# Reading a Nanobody Interface on 4-Carboxymuconolactone Decarboxylase

The target is a bacterial 4-carboxymuconolactone decarboxylase, and the binder, a nanobody, covers a largely greasy surface built from helices and a proline-rich loop. Residues of both proteins are numbered sequentially along the chains shown, so the nanobody numbers do not follow an antibody scheme.

Target sequence: MTEGEAMSDSNRRARGAAMLQKVYAGIVPVPPEGKSAFADLMLEQLFAEVWTREALSVRDRRLLTMGVIAALGETNTWGIQVRAALANGELTAEQAREALIHLAQYAGYPRASGLLPVTEEAIAAANDAKS

Starting nanobody, the first baseline: QVQLQESGGGLVQAGGSLRLSCAASGSFFFILGAGWYRQAPGKQRELVAHSSNFRSPKYADSVKGRFTISRDNAKNTVYLQMNSLKPEDTAVYYCNALVLLGLISSENYWGQGTQVTVSS

Predicted structure:
């Protein structure tokens, strides 16, 4: 890797890291550079080049991502998204509950039902972090 | 693909202290939460302490005020500081970590355990 490429990659990675911190409201820390190529590419591409695109807001992109998470039944990452959305002021607690109600119609109640207690837990955890 | 390695166990006199460490290695993005569990011979495994990025730490009633869980995210390491140890704290201590493998997938991993023996 030339020095110019390393500088360009570092600038892109820095933009990706800033976007990751914004998207996750600091819940997921920035991975150290050079320890995981997967993480470096994720920051340089997904966060630096996709999440930053203006055609959809961060909030809209989060809602799309939450739809994928709900469809896959990934309860822990659902809780992370709800907490980040609350911390960033993207969603109210009522709107987070509404997102689950909506997605249960498409993902199915058995899969979505595991998300209900996690949603309430994330709301409570977000309130604790504010106090 | 992810491995948890406990260390810091051993033999200690009642009233003494130990610090357990749990180091995560392998292919993963981040540790979302971690806990320490213990199992004495003939007993079921029980939660001792749990910490996550989105709520205050939780402790078993029997260890509150004596044990403290903490994390060093840069080292992917979780600690359990154990003070004022009692013979009833004798057990194998296991680390459990909820690990984010990518942006969507997470999974729980267990360590192999470290023996803590508290003599009277």
């Amino acid at each position: 890797m030339t020095e110019g490429e390393a500088m360009s990659d570092s600038n892109r990675r820095a933009r990706g890291a800033a976007m990751l911190q914004k998207v996750y409201a600091g819940i997921v820390p920035v991975p150290p550079e050079g320890k995981s190529a997967f993480a470096d590419l994720m920051l340089e591409q997904l966060f630096a080049e996709v999440w930053t695109r203006e055609a959809l807001s961060v909030r809209d992109r989060r809602l799309l991502t939450m739809g994928v998470i709900a469809a896959l039944g990934e309860t822990n990452t659902w809780g992370i998204q709800v907490r980040a959305a609350l911390a960033n002021g993207e969603l109210t607690a009522e709107q987070a509950r509404e997102a689950l109600i909506h997605l249960a119609q498409y993902a199915g109640y058995p899969r979505a039902s595991g998300l209900l207690p996690v949603t309430e837990e994330a709301i409570a955890a977000a309130n604790d972090a504010k106090s | 693909q992810v491995q948890l390695q406990e260390s810091g166990g051993g033999l200690v006199q009642a009233g003494g202290s130990l610090r357990l460490s749990c180091a995560a290695s392998g292919s993963f993005f981040f540790i979302l939460g971690a806990g320490w569990y213990r199992q004495a011979p003939g007993k079921q495994r029980e939660l001792v302490a749990h910490s996550s990025n989105f709520r205050s730490p939780k402790y078993a009633d029997s260890v509150k005020g004596r044990f403290t869980i903490s994390r060093d995210n840069a080292k992917n390491t979780v600690y359990l500081q154990m003070n004022s140890l009692k013979p009833e704290d004798t057990a194998v201590y296991y680390c459990n970590a909820l690990v984010l493998l990518g942006l969507i997938s997470s999974e729980n991993y267990w360590g192999q355990g470290t023996q803590v023996t508290v003599s009277s």

On the target, one helical region offers L20, Y24, F38, A39, M42, L43 and F47. Beside it runs the loop from I27 to P32, rich in proline. A further stretch supplies V68, I69, E74, N76, T77, I80 and R83, so polar and charged groups border the nonpolar ones, and acidic E121 lies close by.

The nanobody meets this surface with all three of its CDRs. In CDR1, F29 and F30 lie against the loop and the first helical region, and L32 meets target I80. In CDR2, N53 reaches I27 and F54 covers R83. In CDR3, L103 sits among M42, L46 and F47, while L98, I104 and S106 address the stretch from I69 to T77.

Structures and outcomes alike are computed, not measured, and any of them may be mistaken.

## 1. S105V in CDR3

The first candidate replaces binder S105, which makes only slight contact with target E74 and T77, with valine. The substitution is predicted to leave the stability of the complex about the same, so the baseline stays as it is. V105 now rests against E74, and F29 gains A39, but L103 loses L46 and I104 loses E74. These small gains and losses may simply offset one another.

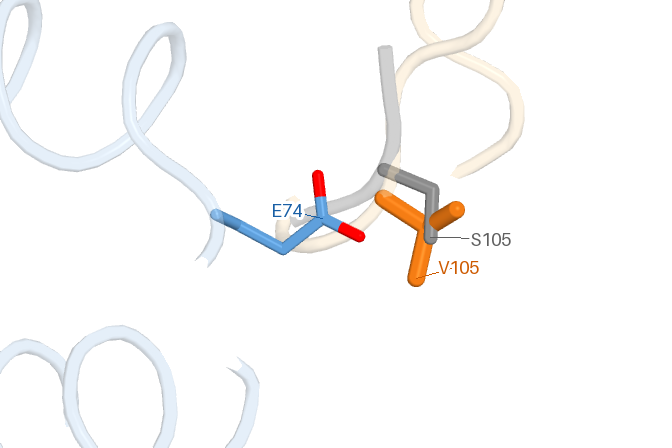
S105V in close-up, with the old side chain in gray, the new one in orange and target residue E74 in blue. In every panel, a dashed line is a polar contact in that particular model; only those that persist from model to model count as bonds in the text.

## 2. R55M in CDR2 with L103W in CDR3

Binder R55 lies near target R83 without much contact, while L103 is buried against M42, L46 and F47. This candidate changes them to methionine and tryptophan. The pair is predicted to destabilize the complex and is set aside. Neither new side chain can be placed reliably. Tryptophan may be too large for the space leucine fills, though the two effects cannot be separated.

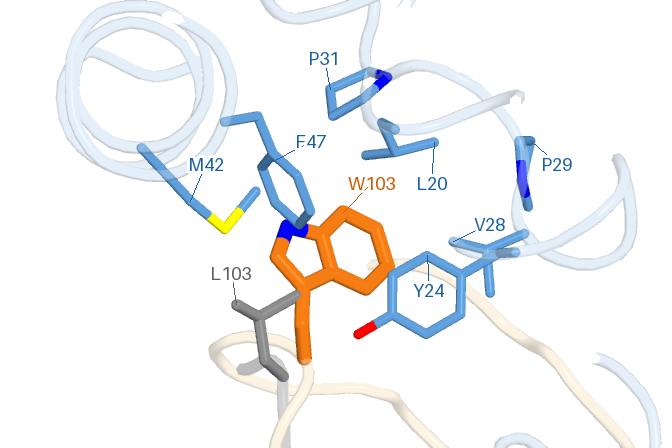
L103W beside target residues L20, Y24, V28, P29, P31, M42 and F47.

## 3. F54L in CDR2 with S105P in CDR3

F54 lays its ring against target R83 and also hydrogen-bonds to that residue through its own backbone. S105 is the lightly engaged position from the first candidate. With leucine and proline in their places, the complex is predicted to be destabilized, and the baseline is kept. The modelled position of both new residues is uncertain. Leucine keeps the greasy character of residue 54 but not the aromatic ring, which may matter beside a cationic arginine; proline's share is unknown.

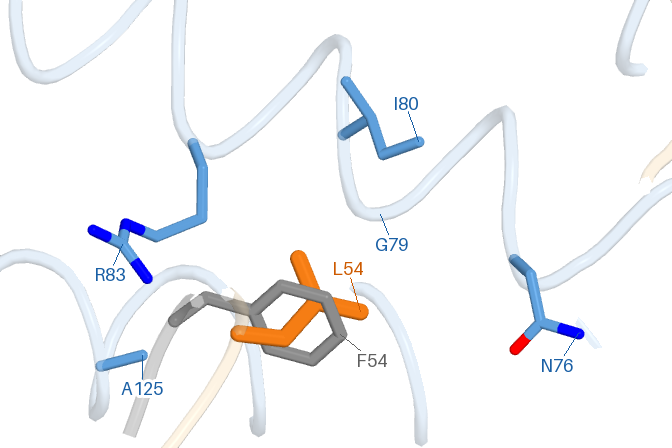
F54L near target residues N76, G79, I80, R83 and A125.

## 4. F54G and R55N in CDR2

Here F54, with the same contacts to target R83, becomes glycine, and its neighbor R55 becomes asparagine. This double substitution, too, is predicted to destabilize the complex, and it is not carried forward. The new contacts are not modelled dependably. Glycine has no side chain with which to cover R83, a likely part of the loss, but the asparagine was never tried alone.

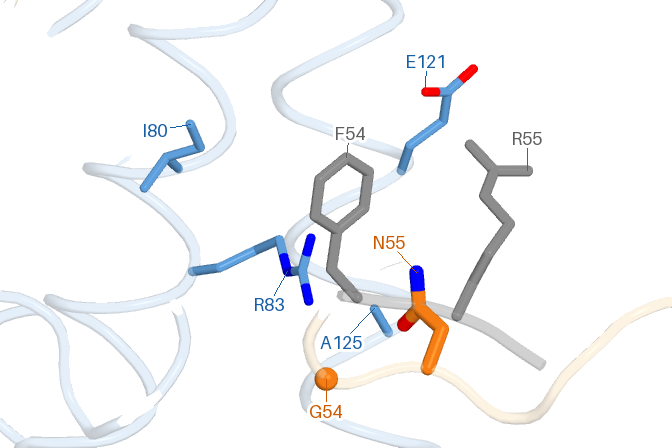
F54G and R55N near target residues I80, R83, E121 and A125.

## 5. G102Y in CDR3

G102 comes close to target F38 but hardly engages it. A tyrosine here could in principle add an aromatic contact. Instead, the substitution is predicted to destabilize the complex, and the baseline stands. No trustworthy placement emerges for Y102. The likeliest reason is size: a bulky ring now has to fit where there was no side chain at all.

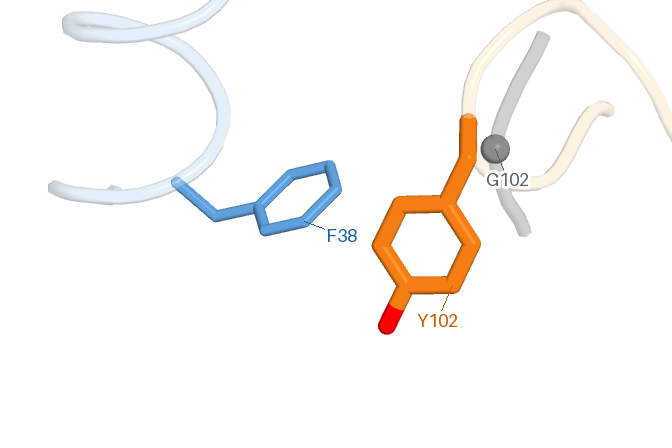
G102Y facing target residue F38.

## 6. L32K in CDR1

L32 makes a nonpolar contact with target I80. Lysine is longer and carries a positive charge. The candidate is predicted to destabilize the complex and is dropped. Where K32 ends up is unclear, but a charged group is a poor partner for isoleucine, which offers it nothing polar in return.

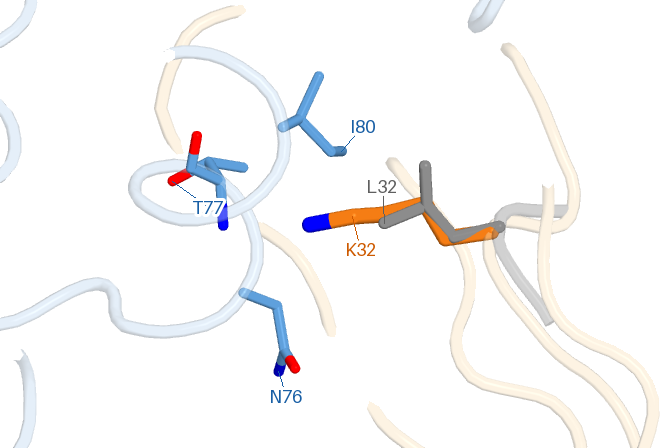
L32K laid onto the pose of the earlier design, with target residues N76, T77 and I80.

## 7. L100F in CDR3

L100 touches target V28 and T77 only lightly. Phenylalanine keeps the position nonpolar while making it larger and flat. The result is predicted to destabilize the complex, so leucine remains. The model does not settle on a contact for F100. The added bulk may be hard to accommodate, though the contacts themselves do not show this.

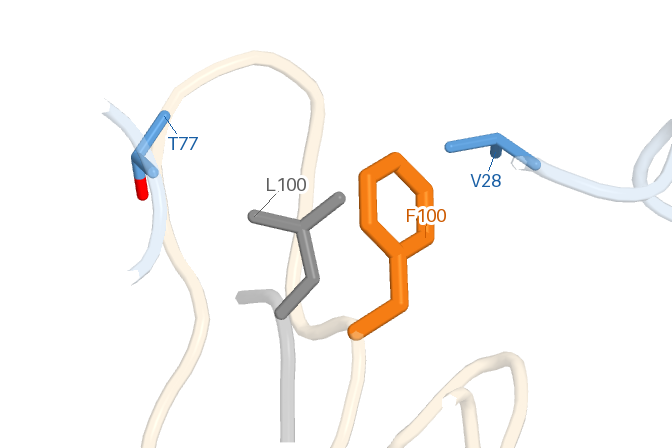
L100F near target residues V28 and T77.

## 8. N53P in CDR2 with S106M in CDR3

The side chain of N53 hydrogen-bonds to the backbone of target I27 and also rests against that residue. S106 hydrogen-bonds to target N76. Proline and methionine replace them. Together they are predicted to destabilize the complex strongly, and the baseline is unchanged. Neither replacement has a dependable modelled contact. Methionine cannot renew the serine side chain's hydrogen bonding, which may contribute, but the pair does not reveal which change costs more.

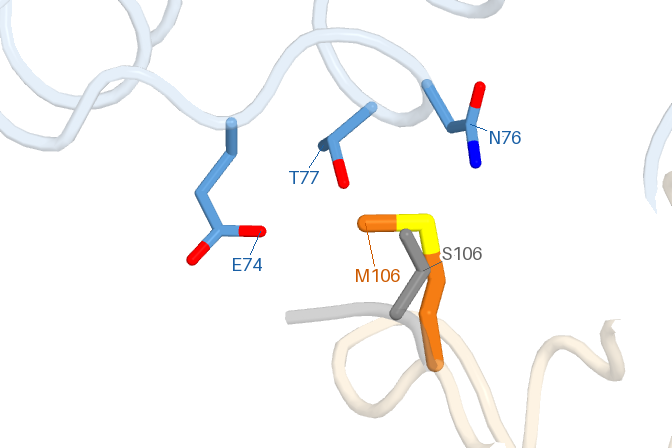
S106M near target residues E74, N76 and T77.

## 9. G102L in CDR3

The glycine near target F38 is changed again, this time to leucine, which is nonpolar like F38 and lacks tyrosine's ring and hydroxyl. The substitution is predicted to destabilize the complex, and G102 is retained. L102 has no reliable position in the model. As with tyrosine, the simplest inference is that there is little room for a large side chain.

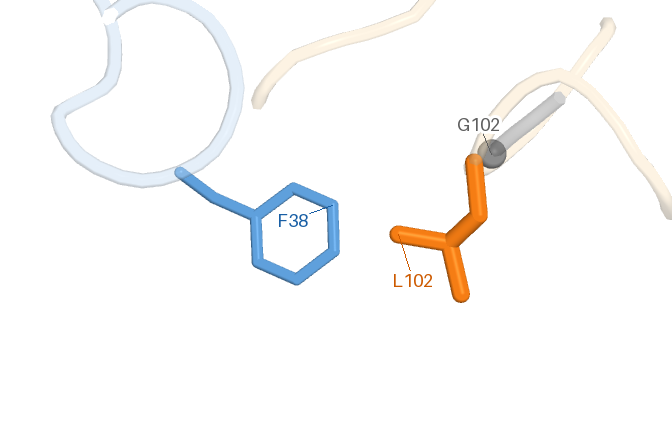
G102L facing target residue F38.

## 10. N53V in CDR2

N53, with its side-chain hydrogen bond to the backbone of target I27, now becomes valine, which can touch I27 but cannot make that bond. This candidate is predicted to stabilize the complex and becomes the new baseline. V53 keeps its contact with I27. Elsewhere, F29 gains A39, and L103 trades M42, L46 and F47 for W51 and T65. A nonpolar side chain probably suits isoleucine better than an amide does, enough to outweigh the lost hydrogen bond.

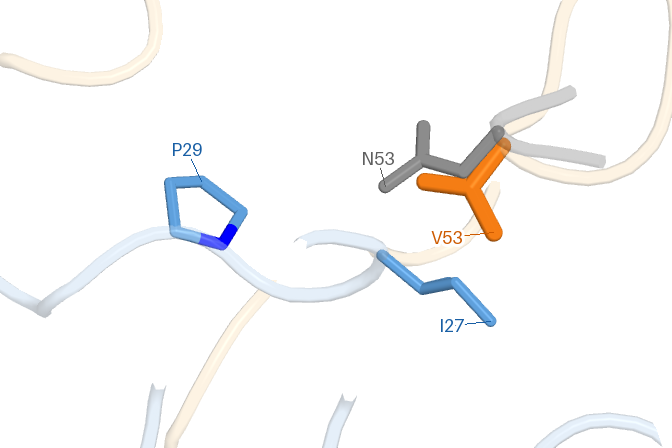
N53V near target residues I27 and P29.

## 11. L98E and S106V in CDR3

In the new baseline, L98 lies against target N76, and S106 hydrogen-bonds to E74 through its backbone. Glutamate and valine take their places. The pair is predicted to destabilize the complex strongly, and the baseline holds. Neither new residue is placed with any certainty. Exchanging a nonpolar side chain for a charged one at position 98 is a plausible cause, but the valine may share the blame.

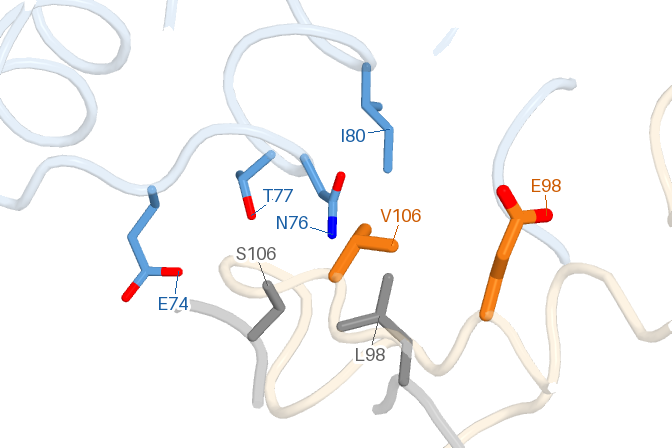
S106V and L98E near target residues E74, N76, T77 and I80.

## 12. F30V in CDR1 with S105V in CDR3

F30 rests on target V28 and P29, and S105 still makes little contact with E74 and T77. Both become valine. The candidate is predicted to stabilize the complex and is adopted as the baseline. V30 now meets P29 and P31, and V105 meets E74. L103 returns to M42 and F47, leaving W51 and T65, while L100 gives up V28. A smaller nonpolar side chain may fit the proline loop better. S105V did little by itself on the earlier baseline, which hints at position 30 without proving it.

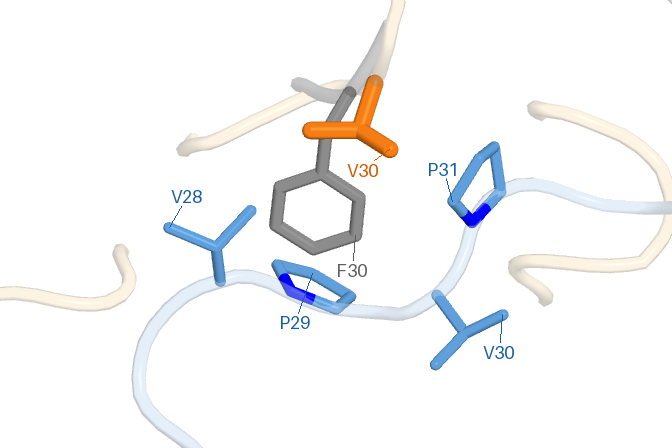
F30V beside the target loop residues V28, P29, V30 and P31.

## 13. L100Y and G102A in CDR3

L100 slightly touches target V28 and T77, and G102 does the same with F38 and M42. They become tyrosine and alanine. The complex is predicted to be strongly destabilized, and the substitutions are discarded. The model gives no firm contacts for either. Tyrosine adds both bulk and a polar hydroxyl at position 100, a likely burden, but the effect of the small alanine cannot be isolated.

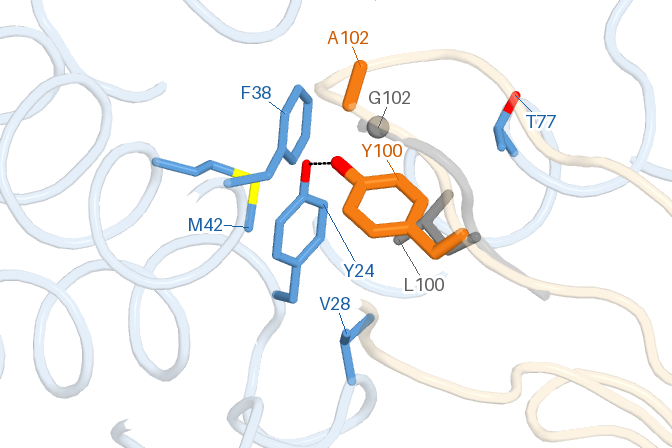
L100Y and G102A near target residues Y24, V28, F38, M42 and T77.

## 14. R55G in CDR2 with L98Q in CDR3

R55 now forms a salt bridge with target E121, and L98 still lies against N76. Glycine and glutamine replace them. This candidate is predicted to destabilize the complex, leaving the baseline in place. G55 has no lasting contact with the target, and Q98 only grazes N76. F54 also loses N76, and I104 loses V68. Losing the arginine's charge, and with it the salt bridge, is a reasonable part of the explanation, alongside the weaker contact at 98.

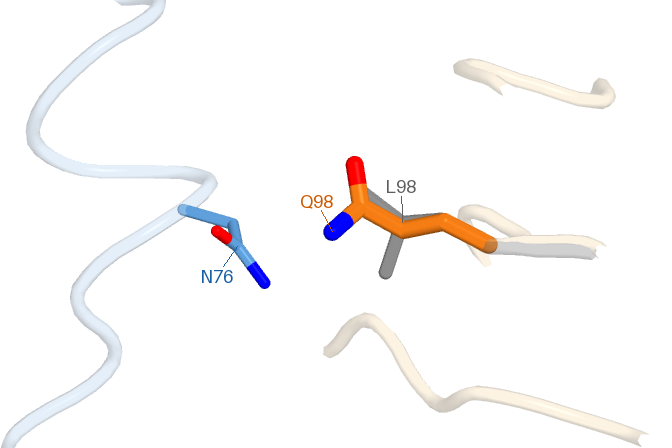
L98Q near target residue N76.

## 15. V105F in CDR3

V105 lies against target E74, and phenylalanine offers a much larger nonpolar surface. Even so, the substitution is predicted to make no real difference to the stability of the complex, and valine stays. F105 keeps E74 and adds L72, but S106 loses its backbone hydrogen bond to E74. The extra nonpolar contact may be paid for by that loss.

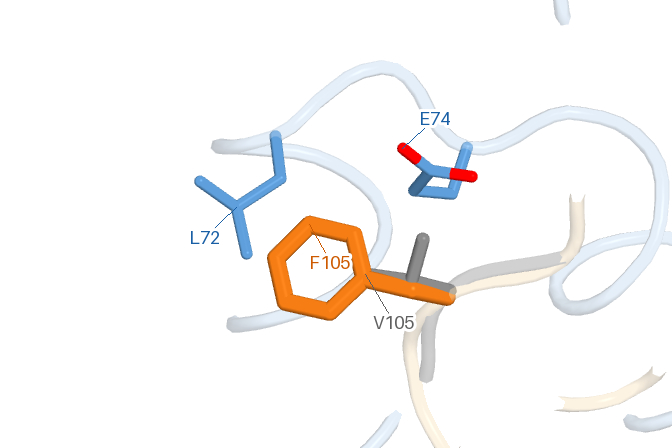
V105F near target residues L72 and E74.

## 16. V30F in CDR1 with F54Y in CDR2

V30 rests on target P29 and P31, and F54 now covers N76, I80 and R83. This candidate restores phenylalanine at 30 and puts tyrosine at 54. It is predicted to destabilize the complex strongly and goes no further. F30 contacts V28 and P29; Y54 keeps I80 and R83 but loses N76, and V53 loses I27. Tyrosine's added hydroxyl may be unwelcome, yet so many contacts survive that they do not account for the size of the effect.

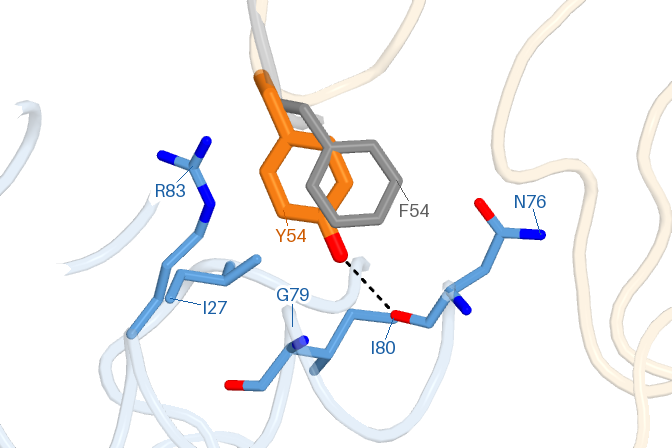
F54Y near target residues I27, N76, G79, I80 and R83.

## 17. F54P in CDR2

F54, with the same contacts to target N76, I80 and R83, is replaced on its own by proline. The substitution is predicted to destabilize the complex strongly, and the baseline keeps its phenylalanine. P54 has no dependable contact. Proline is smaller and has no aromatic ring, so it probably cannot cover the same surface.

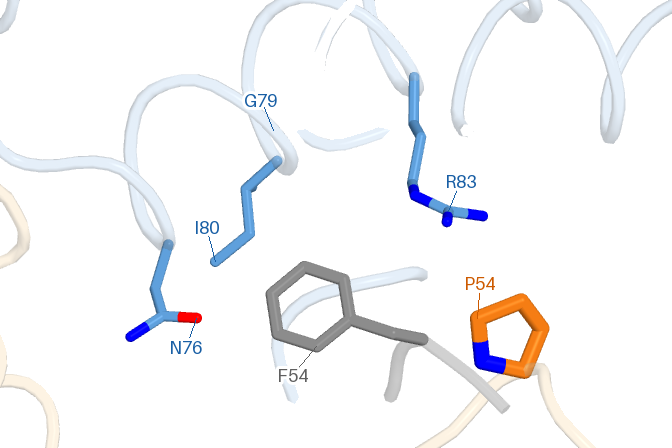
F54P laid onto the pose of the earlier design, with target residues N76, G79, I80 and R83.

## The design that remains

The best design overall carries F30V, N53V and S105V. It is predicted to be far more stable in complex than the starting nanobody, although its modelled interface is only moderately certain.

Final nanobody: QVQLQESGGGLVQAGGSLRLSCAASGSFFVILGAGWYRQAPGKQRELVAHSSVFRSPKYADSVKGRFTISRDNAKNTVYLQMNSLKPEDTAVYYCNALVLLGLIVSENYWGQGTQVTVSS

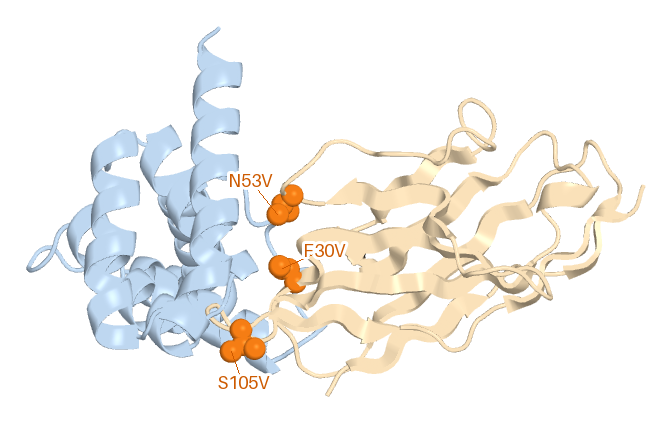
The whole final complex, with the target in pale blue, the binder in pale orange and the side chains that differ from the start as orange spheres.

## What this target wants from a binder

The predictions favor a nonpolar core with a few well-placed polar contacts around it. Against the target's proline loop, binder position 53 does best with a compact nonpolar side chain: valine helps by itself, even at the cost of a hydrogen bond. Valine at 30 also looks favorable, though it was never tested apart from other changes.

Position 54 calls for phenylalanine over I80 and R83. Proline alone is strongly unfavorable there, and leucine, glycine and tyrosine all appear in losing pairs. Next to it, arginine at 55 can pair with acidic E121; every replacement was tested in company, so its own worth is less certain.

Leucine suits position 32, facing I80, where lysine does poorly, and position 100, where phenylalanine does. Leucine at 98 and 103 also seems worth keeping, but only paired substitutions support this. Glycine at 102 should stay free of large side chains, since both tyrosine and leucine fail there alone. Serine at 106 is best left in place, again on paired evidence, for its contacts with E74 and N76. Position 105 is more forgiving: serine, valine and phenylalanine score much alike when changed singly.

What to avoid, then, is charge against I80, bulk at 102, and the loss of the aromatic ring at 54.